Substitutions in an antibody Fv designed against an ArsR family regulator

The target is an ArsR family transcriptional regulator from Eremococcus coleocola, possibly a single domain of the protein.

Target sequence: MQHEHELVQIFKLLGHPIRLTIVKLLSDADHMTVGAIVDAVELPQPTVSQQLAKLKAGNIVDAERAGTNVKYSLSNPIVKQIVKDIK

Starting Fv, numbered sequentially along each chain: VH: EVQLLESGGGVVQPGGSLRLSCAASGFKSKSYSMNWVRQAPGRGLEWVSAIGALLGNIYYADSVKGRFTISRDNSKNTLYLQMNSLRAEDTAVYYCAKYELLESGGRQGVVIYYWGQGTLVTVSS VL: DIVMTQSPLSLPVTPGEPASISCRSSQSLLHFDGNNKLDWYLQKPGQSPQLLIYLASIRASGVPDRFSGSGSGTDFTLKISRVEAEDVGVYYCMQSLERRYTFGQGTRLEIK

Backbone model:
Amino acid sequence: MQHEHELVQIFKLLGHPIRLTIVKLLSDADHMTVGAIVDAVELPQPTVSQQLAKLKAGNIVDAERAGTNVKYSLSNPIVKQIVKDIK
Amino acid sequence: EVQLLESGGGVVQPGGSLRLSCAASGFKSKSYSMNWVRQAPGRGLEWVSAIGALLGNIYYADSVKGRFTISRDNSKNTLYLQMNSLRAEDTAVYYCAKYELLESGGRQGVVIYYWGQGTLVTVSS
Amino acid sequence: DIVMTQSPLSLPVTPGEPASISCRSSQSLLHFDGNNKLDWYLQKPGQSPQLLIYLASIRASGVPDRFSGSGSGTDFTLKISRVEAEDVGVYYCMQSLERRYTFGQGTRLEIK
Repeated sequence: MQHEHELVQIFKLLGHPIRLTIVKLLSDADHMTVGAIVDAVELPQPTVSQQLAKLKAGNIVDAERAGTNVKYSLSNPIVKQIVKDIK
Repeated sequence: EVQLLESGGGVVQPGGSLRLSCAASGFKSKSYSMNWVRQAPGRGLEWVSAIGALLGNIYYADSVKGRFTISRDNSKNTLYLQMNSLRAEDTAVYYCAKYELLESGGRQGVVIYYWGQGTLVTVSS
Repeated sequence: DIVMTQSPLSLPVTPGEPASISCRSSQSLLHFDGNNKLDWYLQKPGQSPQLLIYLASIRASGVPDRFSGSGSGTDFTLKISRVEAEDVGVYYCMQSLERRYTFGQGTRLEIK
């Protein structure tokens, strides 16, 4: 039950084209700054930041401060496996 | 290793059409932003068009907008440039180019890093 | 579009001497993340362009340390501390701040 509930929430979060794109990018890189993500997905910074916040709130990504930069990484083991399988 | 190989160049009269291809290899199951950059003989580099990653955003230089169409076939891992209504000023070597995420000392850049060998398009009467 | 202006356009250099190339942009290249989105490329005779410097000042992998980039905002400089024969080619700056990328006109470096 808890595993199925977690899976439903993961699919709900990944069922968005921008969030799925961000997760795929992070699966290929060890980490990415917000600036690099914005440049890679080619969308406005506020739009990207909003989607990153949703991914972080859903425990799909972690955000770590490295000096003046915030870096995001894919942290959820279930999501890592899903992205590996759909590639 | 990433490899990009352009093809489809040739000689064509003004008003004619050509379709360029860029075969990409060394990518595993990823859709990356791809670019066309051209260089007229004895001239500098000019960015022509780009197609974005999974979202597929498409961009054109003003000089080609409405005449050129960029597209991608992910099943063949191939980038295309359909060039219609060709003009003498479109004569150039056309390069396919791909970005890479580069990092040093905590700074990251999304930078055009990989280039193909180019294919020559000549538009002459 | 952002206009990129290089000077000089032709740069004859004696081997072992320094060289300096200027690139100016019609607007600031400062990104919201604090990086200047200015990249330098070298096109050697008969070759495709290759990346030298990115984010104004970071050398790409395999680029010798005699190459350096500096500058911010609208004014940027590429320096070669001691020019070697293998450095012959055309140098381009490119802005990557806006999607519609633009290049400088190119600086042809030649051994005199």

All structures and binding outcomes described here come from computation, and none is an experimental measurement.

Step 1. Light H31R, in CDR-L1, is expected to enhance affinity. The histidine lies against G35 and D39 on a target helix and hydrogen-bonds to D39. Arginine keeps the contact with G35, adds a hydrogen bond to its backbone and forms a salt bridge with D39. A long, positively charged side chain probably suits this site because it can reach both the carboxylate and the exposed backbone beside it. Light F32 loses its packing with target V38, and light D33 loosens from target G35, but the gain appears to outweigh both. The substitution is carried into the working design.

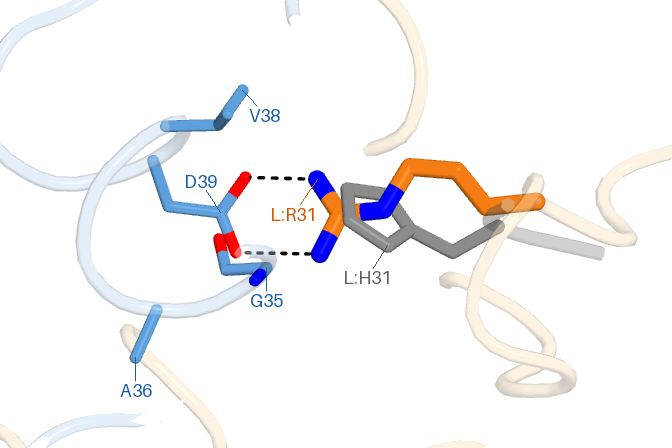
Light H31R beside target G35, A36, V38 and D39, with the old side chain in gray, the new one in orange and target residues in blue. Only one of the repeated predictions is pictured each time, with dashes for its possible hydrogen bonds; the discussion ignores those that don't recur across predictions.

Step 2. Light D33L, also in CDR-L1, is expected to reduce affinity sharply. The aspartate only grazes target G35, and the leucine makes an equally faint contact with target N69, so the hydrophobic side chain finds little to bury itself against. Light R31 loses its packing and backbone hydrogen bond at target G35, and heavy N57 loses its hydrogen bond to the target E42 backbone. The aspartate may matter mainly for holding its loop in position. Light D33 is retained.

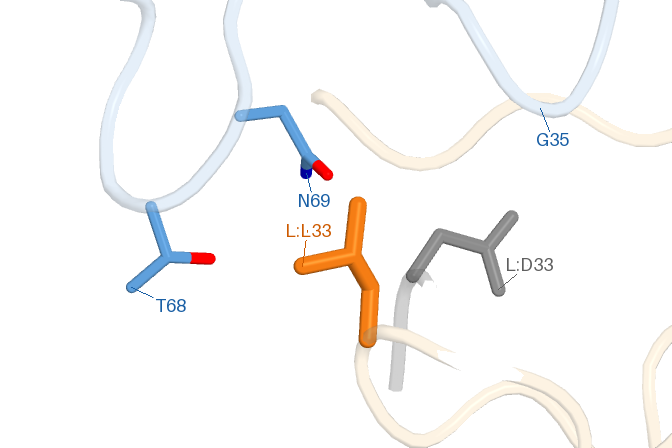
Light D33L with target G35, T68 and N69.

Step 3. With heavy Y59W, in CDR-H2, predicted affinity is essentially unchanged. Tyrosine just reaches E42, in a target loop, whereas the larger tryptophan rests against it. In exchange, heavy N57 loses its hydrogen bond to the backbone of that glutamate and light R99 no longer packs with it. The indole seems to redistribute contact around an already well-surrounded residue, and it is not adopted.

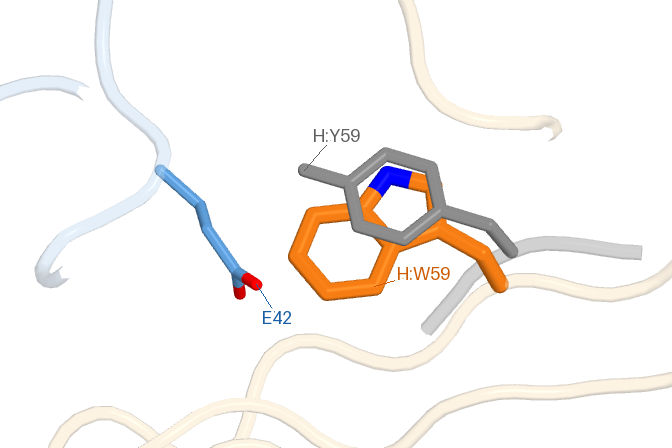
Heavy Y59W next to target E42.

Step 4. An enhancement of affinity is expected from light Y101H, in CDR-L3. Neither tyrosine nor histidine makes a lasting contact with the target. The one gain is on the other chain, where heavy L55 now packs against target T21. The smaller ring might let the loops or the two variable domains settle differently, but the contacts do not establish a cause. Light H101 joins the working design.

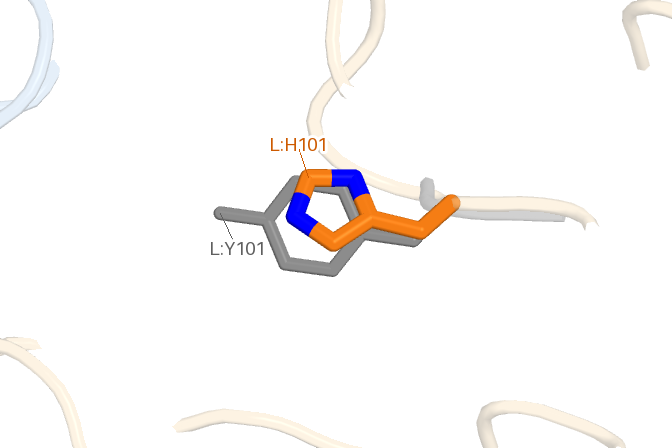
Light Y101H, with no target residue near enough to be drawn.

Step 5. Heavy N57R, in CDR-H2, is expected to leave affinity about where it is. Arginine makes the same hydrogen bond to the target E42 backbone as asparagine. It forms no salt bridge with the glutamate side chain, which may be why the added charge brings no benefit. The working design keeps asparagine.

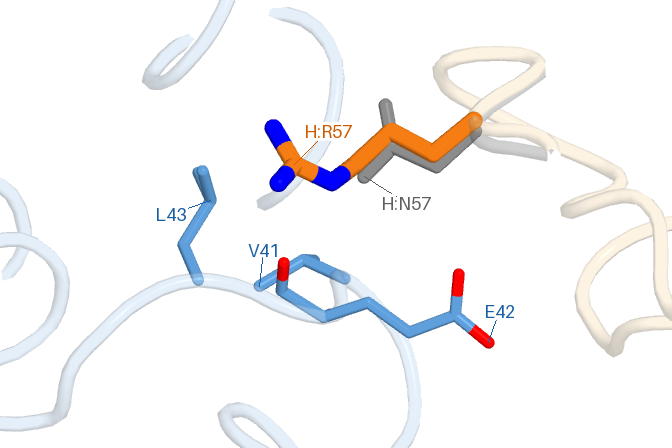
Heavy N57R with target V41, E42 and L43.

Step 6. Heavy G52N/L55Y/V110Y together with light D33Q is expected to reduce affinity. In CDR-H2, heavy N52 adds hydrogen bonds to target E42 and the A40 backbone, and heavy Y55 covers target T21 and L43 as leucine does. In CDR-H3, heavy Y110 trades the valine's contact with target A36 for A40 while staying against D39. Light Q33 only skims target G35, T68 and N69. Heavy Y59 engages target E42 more closely, but heavy N57 and G106 lose their hydrogen bonds, and light R31 no longer packs against target G35. The new polar contacts apparently fail to offset the disturbance, though no single substitution can be blamed. None is kept.

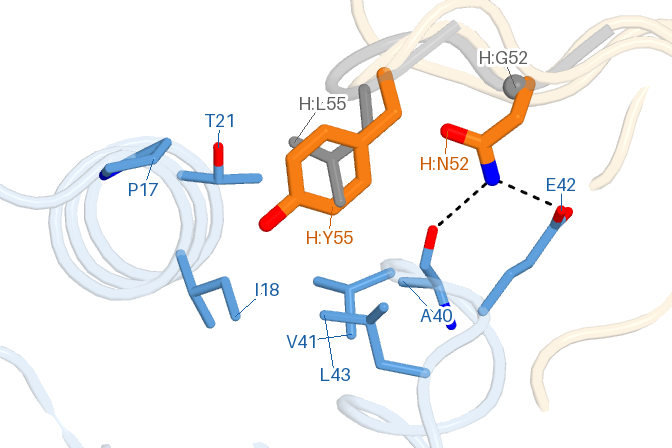
Heavy L55Y and G52N with target P17, I18, T21, A40, V41, E42 and L43.

Step 7. For heavy V110E, a large reduction in affinity is expected. Valine fits against A36 and D39 on the target helix. Glutamate loses A36 and stays against D39, bringing like charges together at a previously nonpolar contact. Repulsion and the poorer fit are the likely causes, and a new hydrogen bond from heavy Y59 to target E42 does not compensate. Valine stays.

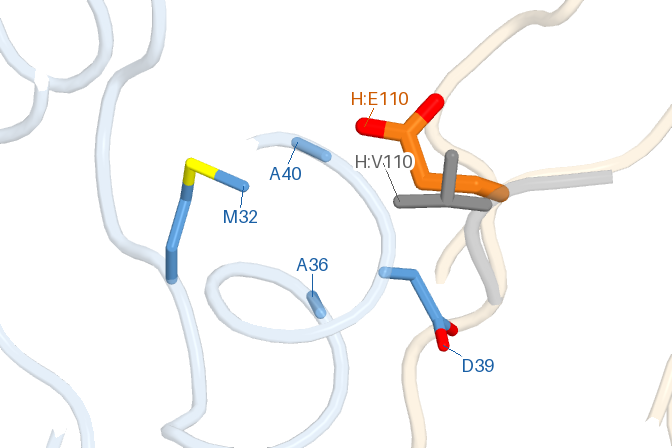
Heavy V110E with target M32, A36, D39 and A40.

Step 8. Heavy L54V, in CDR-H2, is expected to have little effect on affinity. Leucine spans T21 and L25 on a target helix, while the shorter valine reaches only T21. CDR-H1 may make up the difference, since heavy S31 now meets target L25 and heavy S29 meets target D28. In CDR-H3, heavy E103 gains packing with target H31 and heavy G106 loses its backbone hydrogen bond to target N69. The working design is unchanged.

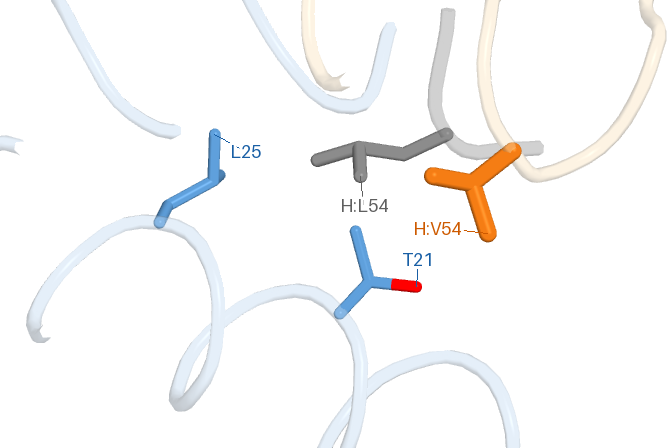
Heavy L54V beside target T21 and L25.

Step 9. Combining heavy G52S/L101I/V110L with light F32Y is expected to reduce affinity greatly. Heavy S52 presses closer to target E42 than glycine does, and heavy I101 preserves the CDR-H3 contact with target M32. Heavy L110 keeps target D39 but loses A36. Light Y32 holds only target Q45, giving up the phenylalanine's contacts with V34 and G35. The hydrogen bond of heavy N57 moves from the target E42 backbone to that of V41. Poorer coverage of the target helix around G35 and A36 is a plausible cause, although the individual effects cannot be separated. The set is discarded.

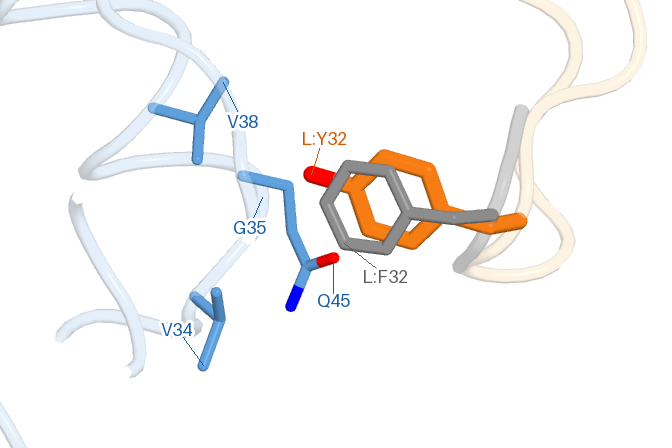
Light F32Y with target V34, G35, V38 and Q45.

Step 10. Heavy Y32F/M34Q with light E98Q/R99Y is expected to enhance affinity. In CDR-H1, heavy F32 keeps the tyrosine's contacts with target L25 and A40 and adds A29, a nonpolar patch that plausibly suits a ring without a hydroxyl. The backbones of heavy K30 and S31 gain hydrogen bonds to target D28, and heavy L54 reaches target A40. In CDR-L3, light Y99 lies against target E42 without the arginine's salt bridge, so that charge pair is dispensable in this combination. Heavy position 34 and light position 98 have no persistent target contact before or after. Credit belongs to the group as a whole, and all four substitutions enter the working design.

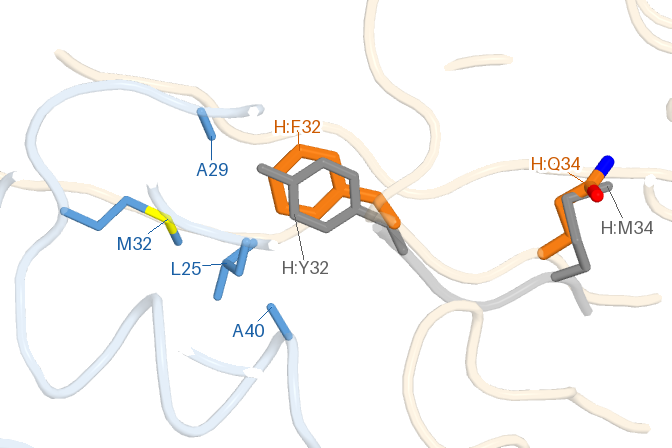
Heavy Y32F and M34Q with target L25, A29, M32 and A40.

Step 11. Affinity is expected to be reduced by heavy S31E, in CDR-H1. Serine hydrogen-bonds to target D28 through both its side chain and its backbone. Glutamate packs against target L25 and D28 and forms a salt bridge with target K87, but it places a negative charge next to D28. The serine's hydrogen bonds disappear, as do those from heavy S29 and K30 to the same aspartate. The salt bridge seems a poor exchange for this network, and serine is retained.

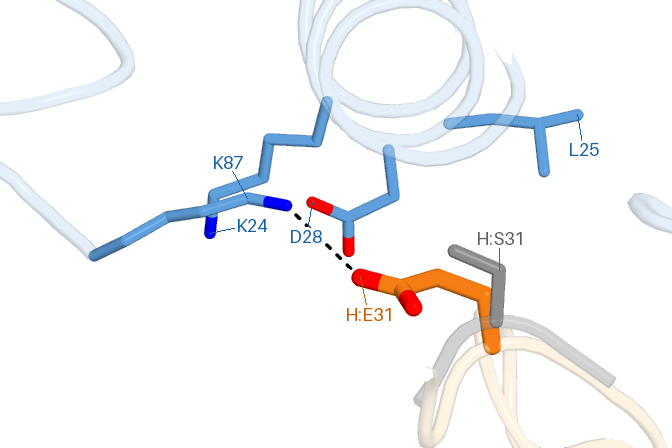
Heavy S31E among target K24, L25, D28 and K87.

Step 12. Heavy S33K/Y59G plus light R31W/F32L is expected to reduce affinity substantially. Heavy K33 replaces the serine's hydrogen bond to target E42 with a salt bridge, and heavy G59 falls out of contact. Light W31 keeps the hydrogen bond to the target G35 backbone and lies against V38 and D39, but cannot form the arginine's salt bridge. Light L32 retains target V38 and Q45 and loses G35. The Fv shifts on the target, breaking the backbone hydrogen bonds from heavy K30 and S31 to target D28 and parting heavy F32 from target A40. The damage thus extends beyond the substituted sites and cannot be traced to any one of them. Nothing is carried forward.

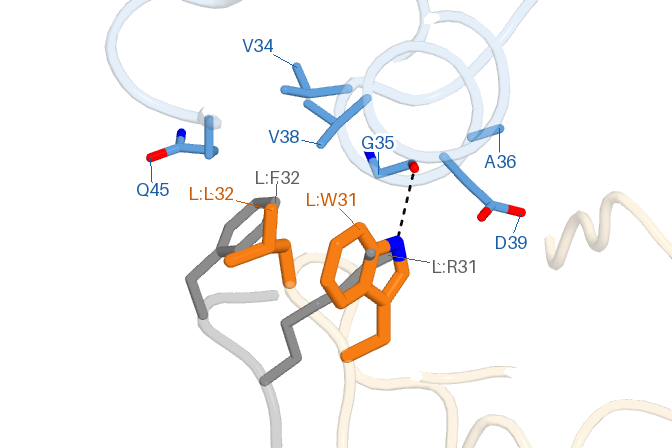
Light R31W and F32L with target V34, G35, A36, V38, D39 and Q45.

Step 13. No appreciable change in affinity is expected from heavy G106F, in CDR-H3. Glycine hydrogen-bonds through its backbone to N69, on a target strand. Phenylalanine gives up that bond and lies against target A66 and G67 instead. The two interactions appear to be of similar worth, and the working design keeps glycine.

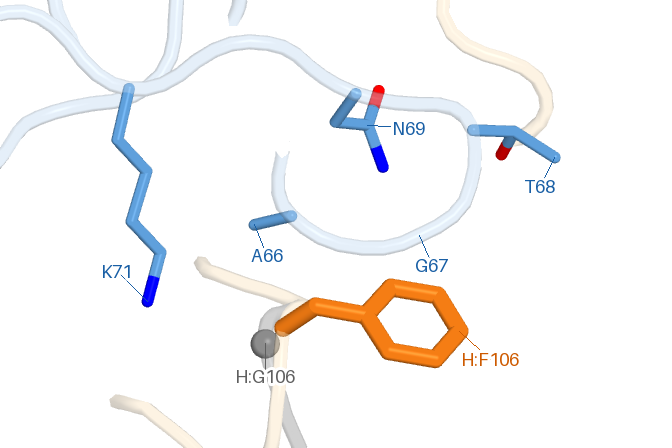
Heavy G106F with target A66, G67, T68, N69 and K71.

Step 14. Heavy L55I/Y59E/L101V with light R31G is expected to reduce affinity. Heavy I55 loses the leucine's hold on target T21 and L43, and heavy E59 has no lasting contact. Heavy V101 leaves target M32 and only brushes A29. Light G31 forfeits all of the arginine's interactions with target G35 and D39. Heavy S33 also loses its hydrogen bond to target E42, and heavy L54 comes away from target L25 and A40. Extra packing by heavy S29 and S31 seems insufficient to cover such widespread losses, and the set is dropped.

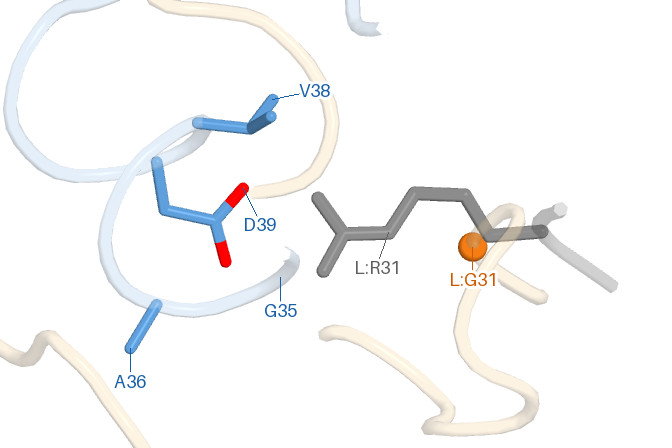
Light R31G with target G35, A36, V38 and D39.

Step 15. Heavy K28R/S29A/F32Y/L55F carries an expected reduction in affinity. In CDR-H1, heavy R28 loses the lysine's marginal contact with target D28, and heavy A29 lacks the hydroxyl that bonds to it. Heavy Y32 keeps target L25 and A40 but not A29, and the backbone hydrogen bonds from heavy K30 and S31 to target D28 are lost. Heavy F55 broadens its hydrophobic contact, adding target I18 and V41 to T21 and L43, while heavy E103 gains a hydrogen bond to target H31. As in step 11, the weaker prediction accompanies disruption around target D28, which may mask any benefit of the larger ring. The working design stands.

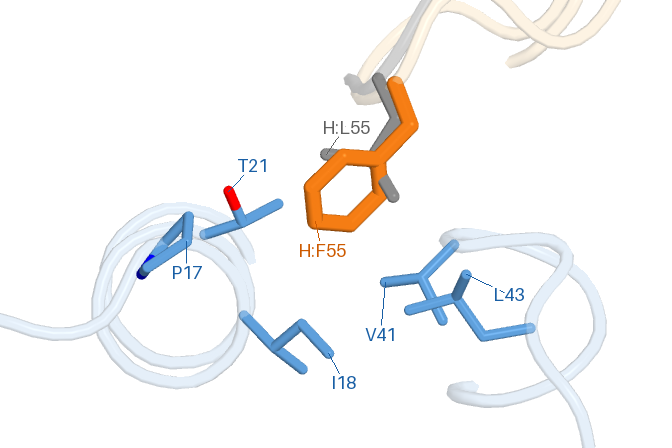
Heavy L55F with target P17, I18, T21, V41 and L43.

Step 16. Light Y99W, in CDR-L3, is expected to be roughly neutral for affinity. Tryptophan keeps the tyrosine's contact with target E42 and extends to D39. Added ring surface against these charged residues appears to be worth little, and tyrosine is kept.

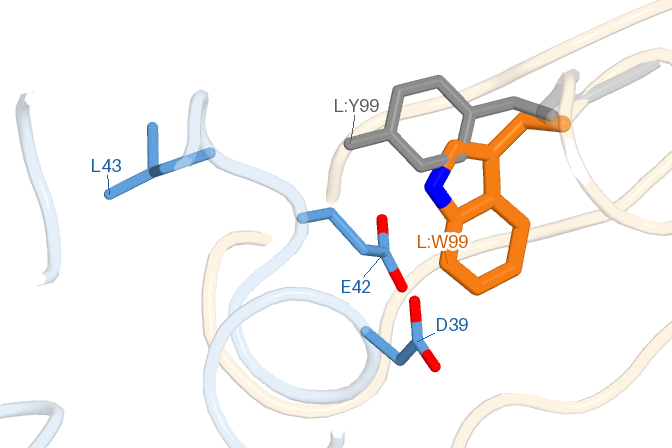
Light Y99W with target D39, E42 and L43.

The best design overall is the one reached in step 10, carrying heavy Y32F/M34Q and light H31R/E98Q/R99Y/Y101H. Its interface is modelled with confidence, and its affinity is expected to be greatly enhanced over that of the starting Fv.

Final Fv: VH: EVQLLESGGGVVQPGGSLRLSCAASGFKSKSFSQNWVRQAPGRGLEWVSAIGALLGNIYYADSVKGRFTISRDNSKNTLYLQMNSLRAEDTAVYYCAKYELLESGGRQGVVIYYWGQGTLVTVSS VL: DIVMTQSPLSLPVTPGEPASISCRSSQSLLRFDGNNKLDWYLQKPGQSPQLLIYLASIRASGVPDRFSGSGSGTDFTLKISRVEAEDVGVYYCMQSLQYRHTFGQGTRLEIK

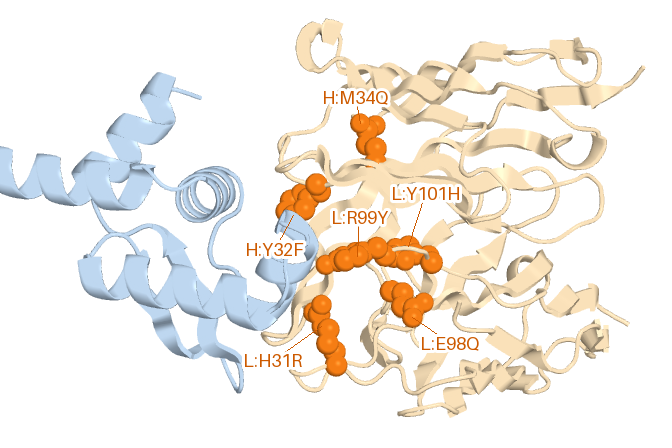
The final complex, with the target in pale blue, the binder in pale orange and the side chains that differ from the start as orange spheres.

Against this target, the predictions favor a binder that meets acidic D28, D39 and E42 with polar or basic partners and covers the nonpolar surface between them. At target D28, they favor small hydrogen-bond donors, supplied by serines at heavy 29 and 31 and the backbone of heavy 30 and 31. At target D39, they favor positive charge, with arginine at light 31 alongside light K37. Target E42 is served by heavy S33 and N57 and an aromatic ring at light 99, with no evident need for a salt bridge.

The preferred nonpolar cover is phenylalanine at heavy 32 over target L25, A29 and A40, and leucines at heavy 54 and 55 over target T21, L25 and L43, although valine is tolerated at heavy 54. Heavy L101 covers target M32, and light F32 covers target G35, V38 and Q45. A compact valine suits heavy 110, where every replacement tried loses target A36. Heavy Q108, hydrogen-bonded to target H31 and T33, and heavy E103, paired with target K71, also carry the interface but are never varied. Away from direct contact, histidine is favored over tyrosine at light 101.

The predictions disfavor acidic side chains beside target D28 or D39, leucine in place of light D33, and combinations that loosen the hold on target D28 or on the helix around G35. Larger aromatics at heavy 59, heavy 106 and light 99 are tolerated but bring no expected gain in affinity.